The target is the bacterial ribosomal silencing factor RsfS: MIDFRKLAKESAEIIKEKKGKNILILDVRKISDFTDYLVIASGTSDTHIKTLLNEIDQRLPVNSYKKEIKSKSNWVVLDYGGFVVHIFHEVARKYFNLESNWAKAKEVKIKKRATKRK

The starting design is a 66-residue minibinder: MLTEEERRRRRELYFQSNDLKFDATMRLIEKLAAAPGLSDEEIEALMAEHQEETKEIALAAVRAQQ

Modelled complex:
């Protein structure tokens, strides 16, 4: 049985480890009919955003349905079905503001516990 | 209520709607970057135009799922 909440938290920890910014996990199970969790984060450059994408893709113990790099790496998406990871360039995120569509979602807290060191 | 197939289909519509909205967002950012001498009024007009476009995209996506 796949624990998508745990996997969403693992993706956020990887993002945090690789210096991703403004990391948010939203529990959308009560307000969405197509996924359970959203992970939303920011990167500072196209290279940084690609690094975050590749680290998640390589390190999570599940395969995504979809891995997309959009708009010259200003936005990347990993679709795991039970959760979706969005990484935006920080400027693009400010104006796009995906999380405003989900204002009623509960935030899942990110623990400081490291699952893997170095 | 939804089957797994229906959930996947709805998720694809969500992605498509977000693609359109993000394209509009990048056009706005490019306009702002290309014209740093815009007045506050001109900037507000661009922001309002952008907000109307993204609202219409979001409404179309909702209608498509119903």

The site on RsfS runs from a loop (D33, F34, D36), across strands bearing K66, K70, W75, D79 and H86, to helical residues including Y95, F96 and W102. The binder meets it mainly with the first of two helices. Below, residues belong to the binder unless marked as the target's. All structures and binding changes are computational predictions, not experimental observations.

On the first helix, F22 sits among target S71, N74, W75, F88, A92 and F96, and L32 rests on target Y95. What do F22V and L32K do?

Prediction: Computed binding goes down sharply, and the variant has no reliable placement. Valine probably fills too little of the ring's space, though the lysine may also contribute. The starting design remains the current lead.

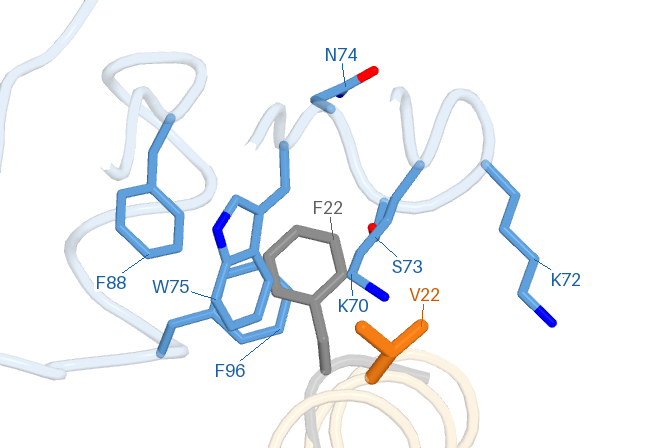
F22V, with the old side chain in gray, the new in orange, and target residues including W75, F88 and F96 in blue. Here and below, any dashes link polar atoms that lie close in one sampled model; the discussion ignores those that don't recur across predictions.

L2, in a loop, touches target D33; on the first helix, N18 touches target W75 and F96, and I29 target Y95. How do L2N, N18Y and I29L fare?

Prediction: The variant is inferior by the score. Y18 gains hydrogen bonds to target N101 and W102, and L29 reaches target A92. However, N2 loses its contact and D19 stops packing against target K70, which may outweigh those gains.

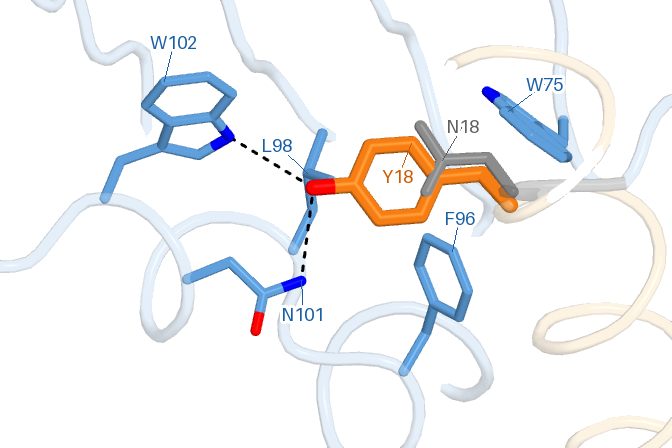
N18Y beside target W75, F96, N101 and W102.

Y14, on the first helix, lies against target F34, H86 and W102, hydrogen-bonding to the histidine. N18 and F22 share target W75 and F96. What follows from Y14F, N18P and F22M?

Prediction: Predicted affinity falls steeply, leaving the bound arrangement uncertain. Removing a hydroxyl, putting proline inside a helix and losing a ring are all plausible causes.

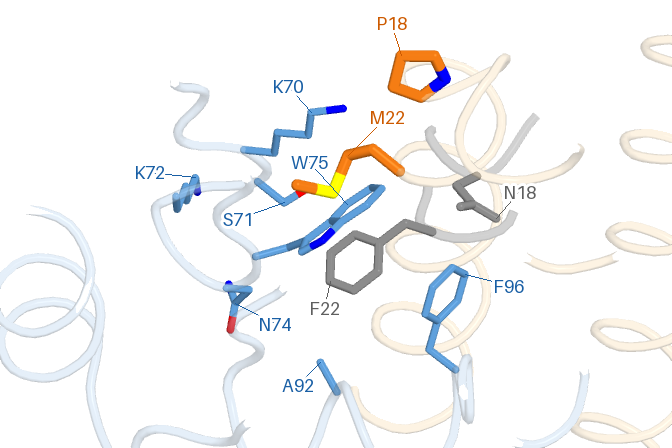
F22M and N18P, overlaid on the earlier design's pose, near target W75 and F96.

First-helix F15 contacts target K66, V77, D79 and V84, while K21 leans on target F96. What happens with F15H and K21R?

Prediction: Computed binding goes up, and this variant becomes the current lead. H15 gives up the valines but hydrogen-bonds to target D79, and R21 keeps the lysine's contact. A polar ring may suit the charged neighbours of position 15, although neither substitution is tested alone.

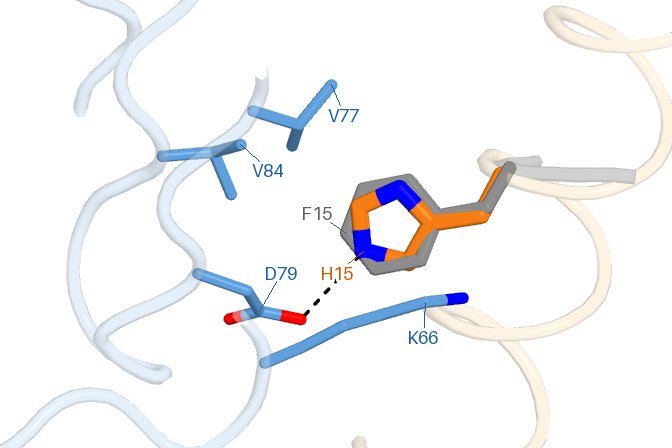
F15H among target K66, V77, D79 and V84.

Along the first helix, R7 grips target D33 and F34 and forms a salt bridge with target D36. Y14 bonds to target H86, and T25 touches target Y95 and F96. What about R7V, Y14L and T25L?

Prediction: By the score this variant is far inferior, and no dependable complex emerges. Aliphatic side chains cannot reproduce the salt bridge or the hydroxyl's bond, which may explain the drop.

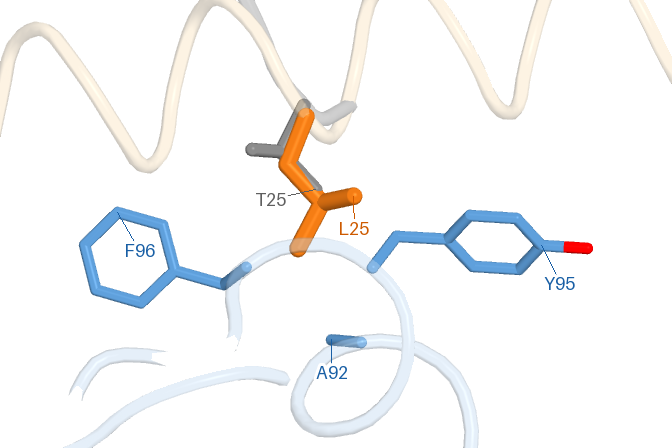
T25L, overlaid on the earlier design's pose, beside target A92, Y95 and F96.

N18 and F22, a helical turn apart, both contact target W75 and F96. What is the effect of N18W with F22N?

Prediction: There is a large fall in predicted affinity, with no settled binding position. A new ring at 18 apparently cannot replace the one at 22, and may itself be too bulky.

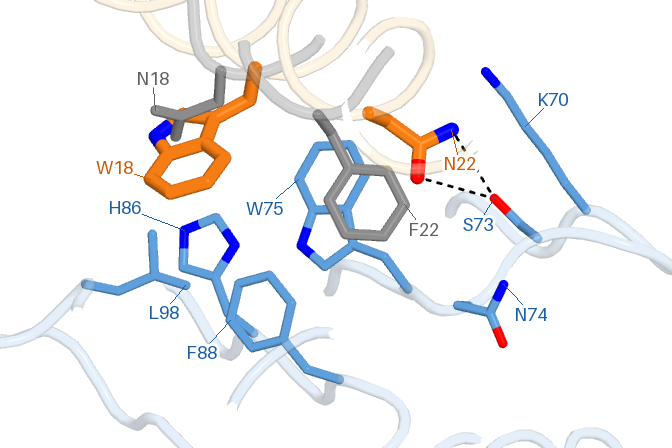
F22N and N18W near target W75, H86 and F88.

First-helix R9 has no lasting target contact, while H15 touches target K66 and bonds to target D79. How do R9E and H15F compare with the current lead?

Prediction: Computed binding goes down. F15 regains target V77 and V84 but loses the hydrogen bond. This supports a preference for histidine, though the charge reversal at 9 could also matter.

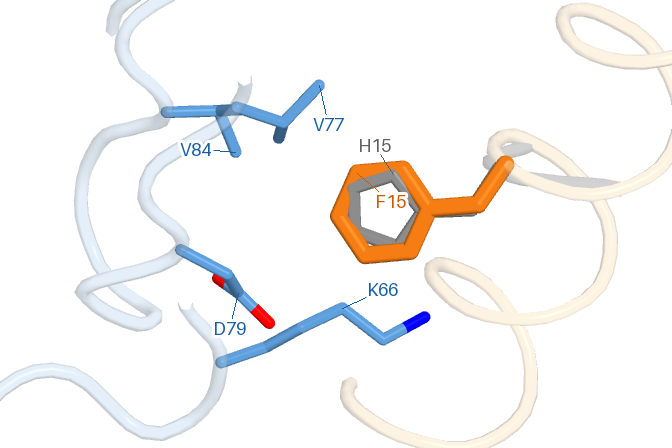
H15F among target K66, V77, D79 and V84.

Y14 meets target F34, H86 and W102, whereas Q51 and Q65 on the second helix have no regular partners. What comes of Y14W, Q51E and Q65M?

Prediction: Predicted affinity falls. W14 additionally reaches target L38 and V84, and M65 meets target F34, but the hydrogen bond to target H86 disappears. R7 and R10 also stop packing against target D33. The added bulk seems not to repay these losses.

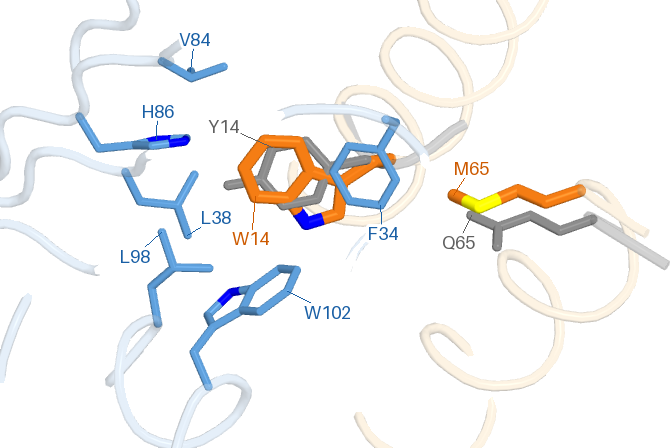
Y14W and Q65M with target F34, L38, H86 and W102.

On the first helix, R10 forms a salt bridge with target D33, and L28 grazes target Y95. What do R10Y and L28I bring?

Prediction: The result is markedly inferior by the score. Y10 only brushes target F34, and I28 holds no contact. Losing the charge pair at the acidic loop is the likeliest cause.

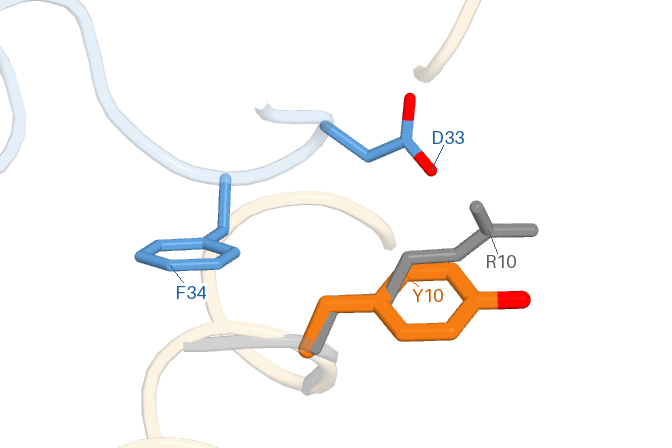
R10Y beside target D33 and F34.

First-helix L13 and second-helix A58 make no consistent target contact, and second-helix H50 just reaches target Y95. How do L13I, H50Y and A58L fare?

Prediction: Predicted affinity rises, and all three substitutions carry forward. Y50 hydrogen-bonds to the backbone of target Y95, L58 meets target N101, and I13 stays off the interface. The gain plausibly comes from longer side chains bringing the second helix into play.

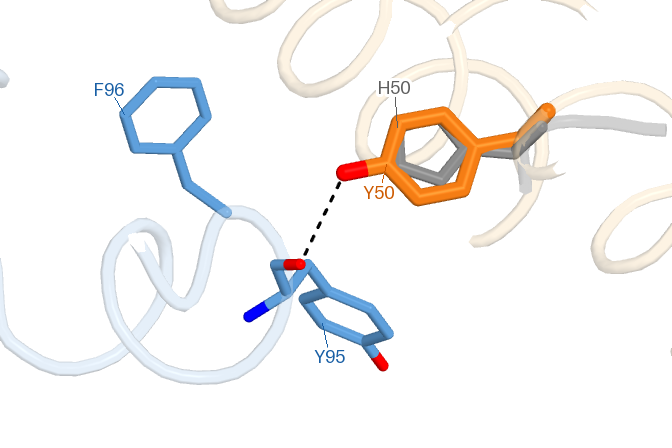
H50Y beside target Y95 and F96.

Midway along the first helix, D19 pairs with the charge of target K70, R21 lies on target F96, and F22 fills the pocket around target W75. What results from D19N, R21G and F22R?

Prediction: Computed binding goes down a long way. N19 hydrogen-bonds to target E68 but loses the salt bridge, and G21 scarcely reaches target F96. R22 gives up most of the pocket and places a positive charge near target K70, where repulsion is likely.

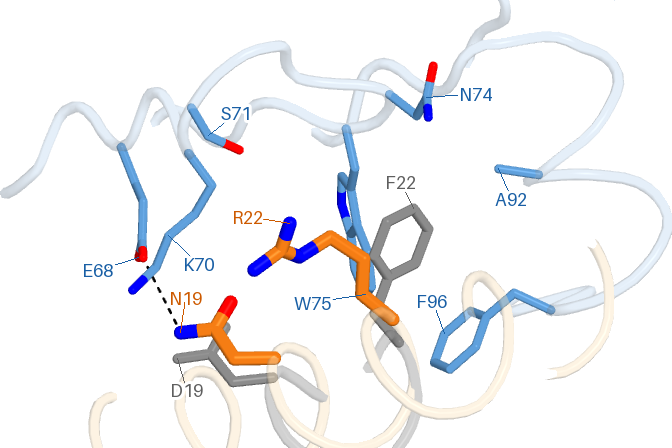
F22R and D19N near target E68, K70 and W75.

On the second helix, E56 and A61 lack stable contacts, while Q65 now touches target F34. What happens with E56A, A61F and Q65M?

Prediction: This variant is superior by the score and becomes the current lead. F61 and M65 both lie against target F34, while A56 makes no contact. Surrounding that ring with nonpolar side chains probably helps.

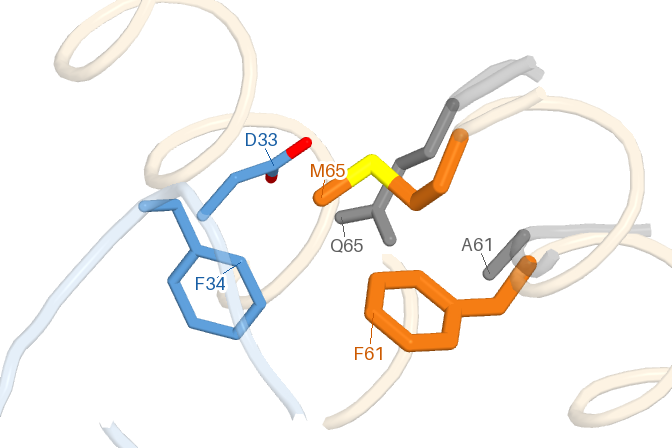
Q65M and A61F beside target D33 and F34.

L2 touches target D33, and L58 target N101. First-helix R11 bonds to the backbone of target F34 and forms a salt bridge with target D79. What about L2R, R11Y and L58T?

Prediction: Predicted affinity falls greatly. Y11 still touches both partners but makes neither polar interaction, and R2 and T58 lose contact. The links from R7 to target D36 and from Y14 to target H86 also vanish, suggesting that the disturbance spreads.

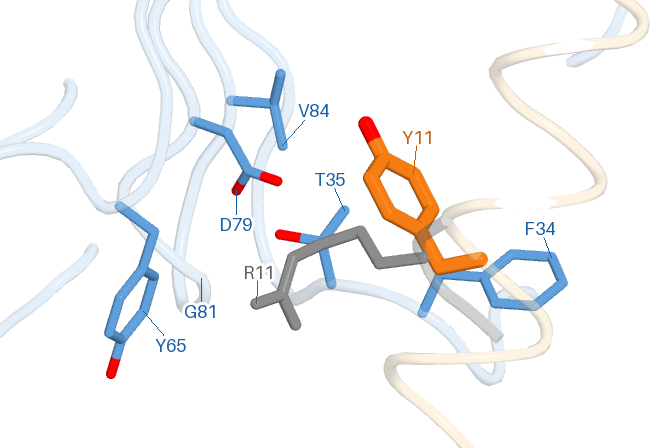
R11Y among target F34, D79 and G81.

R21 rests on target F96, F22 in the adjoining aromatic pocket, and L32 on target Y95. How does a variant with R21E, F22S and L32M do?

Prediction: It is far inferior by the score and cannot be placed with confidence. Small, polar serine probably leaves the pocket empty, though the other substitutions may add to the loss.

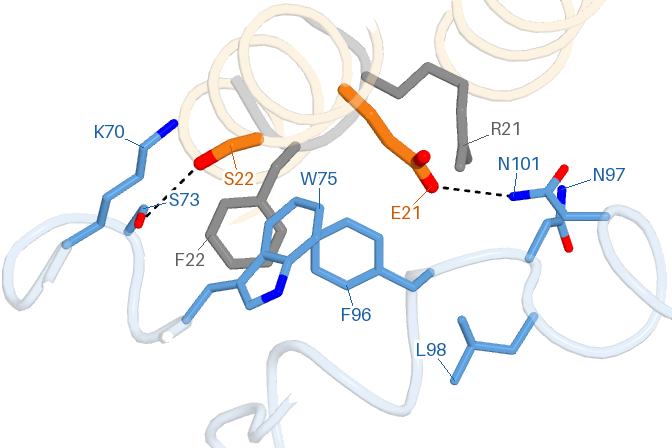
F22S and R21E near target K70, W75 and F96.

F61 and M65 both contact target F34 from the second helix. What do F61V and M65W change?

Prediction: Computed binding goes down substantially. W65 still touches that ring, but V61 does not, and distant L28 and M47 lose target Y95. The redistributed bulk may shift how the whole binder sits.

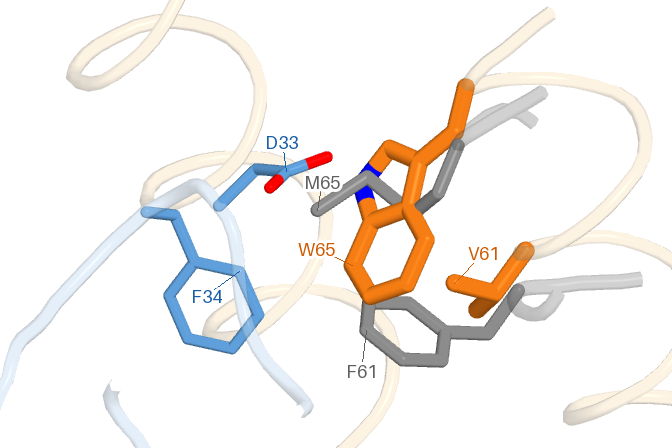
M65W and F61V beside target D33 and F34.

First-helix R8, R21 and L32 touch target Y65, F96 and Y95, respectively. What follows from R8G, R21K and L32Y?

Prediction: Predicted affinity falls, even though K21 adds a hydrogen bond to the backbone of target F96 and Y32 retains target Y95. G8 loses its contact, and M26 leaves target N74. Glycine may also loosen the helix.

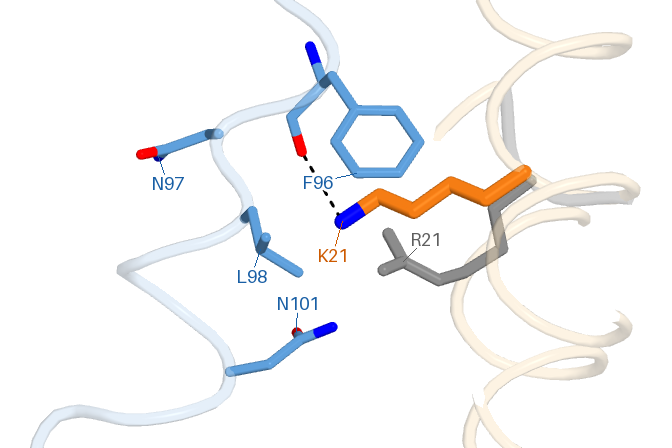
R21K near target F96, N97, L98 and N101.

Y14 sits against target F34, H86 and W102, and second-helix M47 against target Y95. What is the effect of Y14L and M47I?

Prediction: Computed binding goes down heavily. L14 keeps only target F34, and I47 loses its contact. Leucine seems to lack both the reach and the hydroxyl this position uses, though its effect cannot be separated from that of M47I.

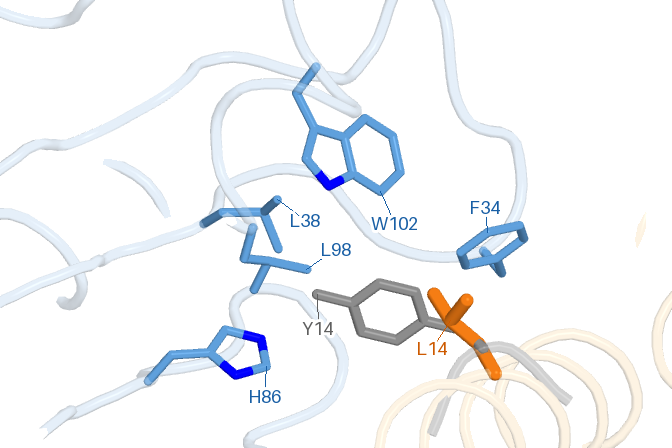
Y14L among target F34, H86 and W102.

The best design carries L13I, F15H, R21 in place of lysine, H50Y, E56A, A58L, A61F and Q65M, and its predicted affinity is far above the starting design's: MLTEEERRRRREIYHQSNDLRFDATMRLIEKLAAAPGLSDEEIEALMAEYQEETKAILLAFVRAMQ

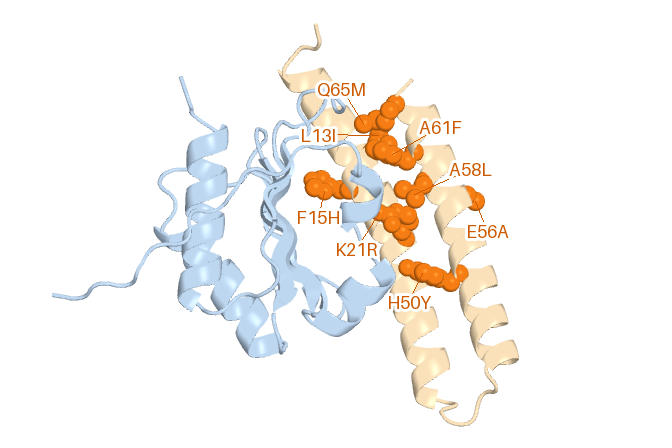
The final complex, with the target in pale blue, the binder in pale orange, and side chains that differ from the start as orange spheres.

Against RsfS, the predictions favor a helix that combines aromatic anchors with matched charges. F22 fills the pocket around target W75, F88 and F96, and Y14 offers a ring and a hydroxyl to target H86. Arginines at 7, 10 and 11 pair with target D36, D33 and D79, respectively. H15 also bonds to target D79, and D19 pairs with target K70.

On the second helix, the predictions favor side chains long enough to reach the target: tyrosine at 50 for the backbone of target Y95, leucine at 58 for target N101, and phenylalanine at 61 with methionine at 65 for target F34.

Because the substitutions come in groups, these individual preferences are inferences. The predictions argue against replacing F22 or Y14, giving up salt bridges, or putting proline or glycine in the first helix, and they suggest that a new contact seldom repays the loss of an established one.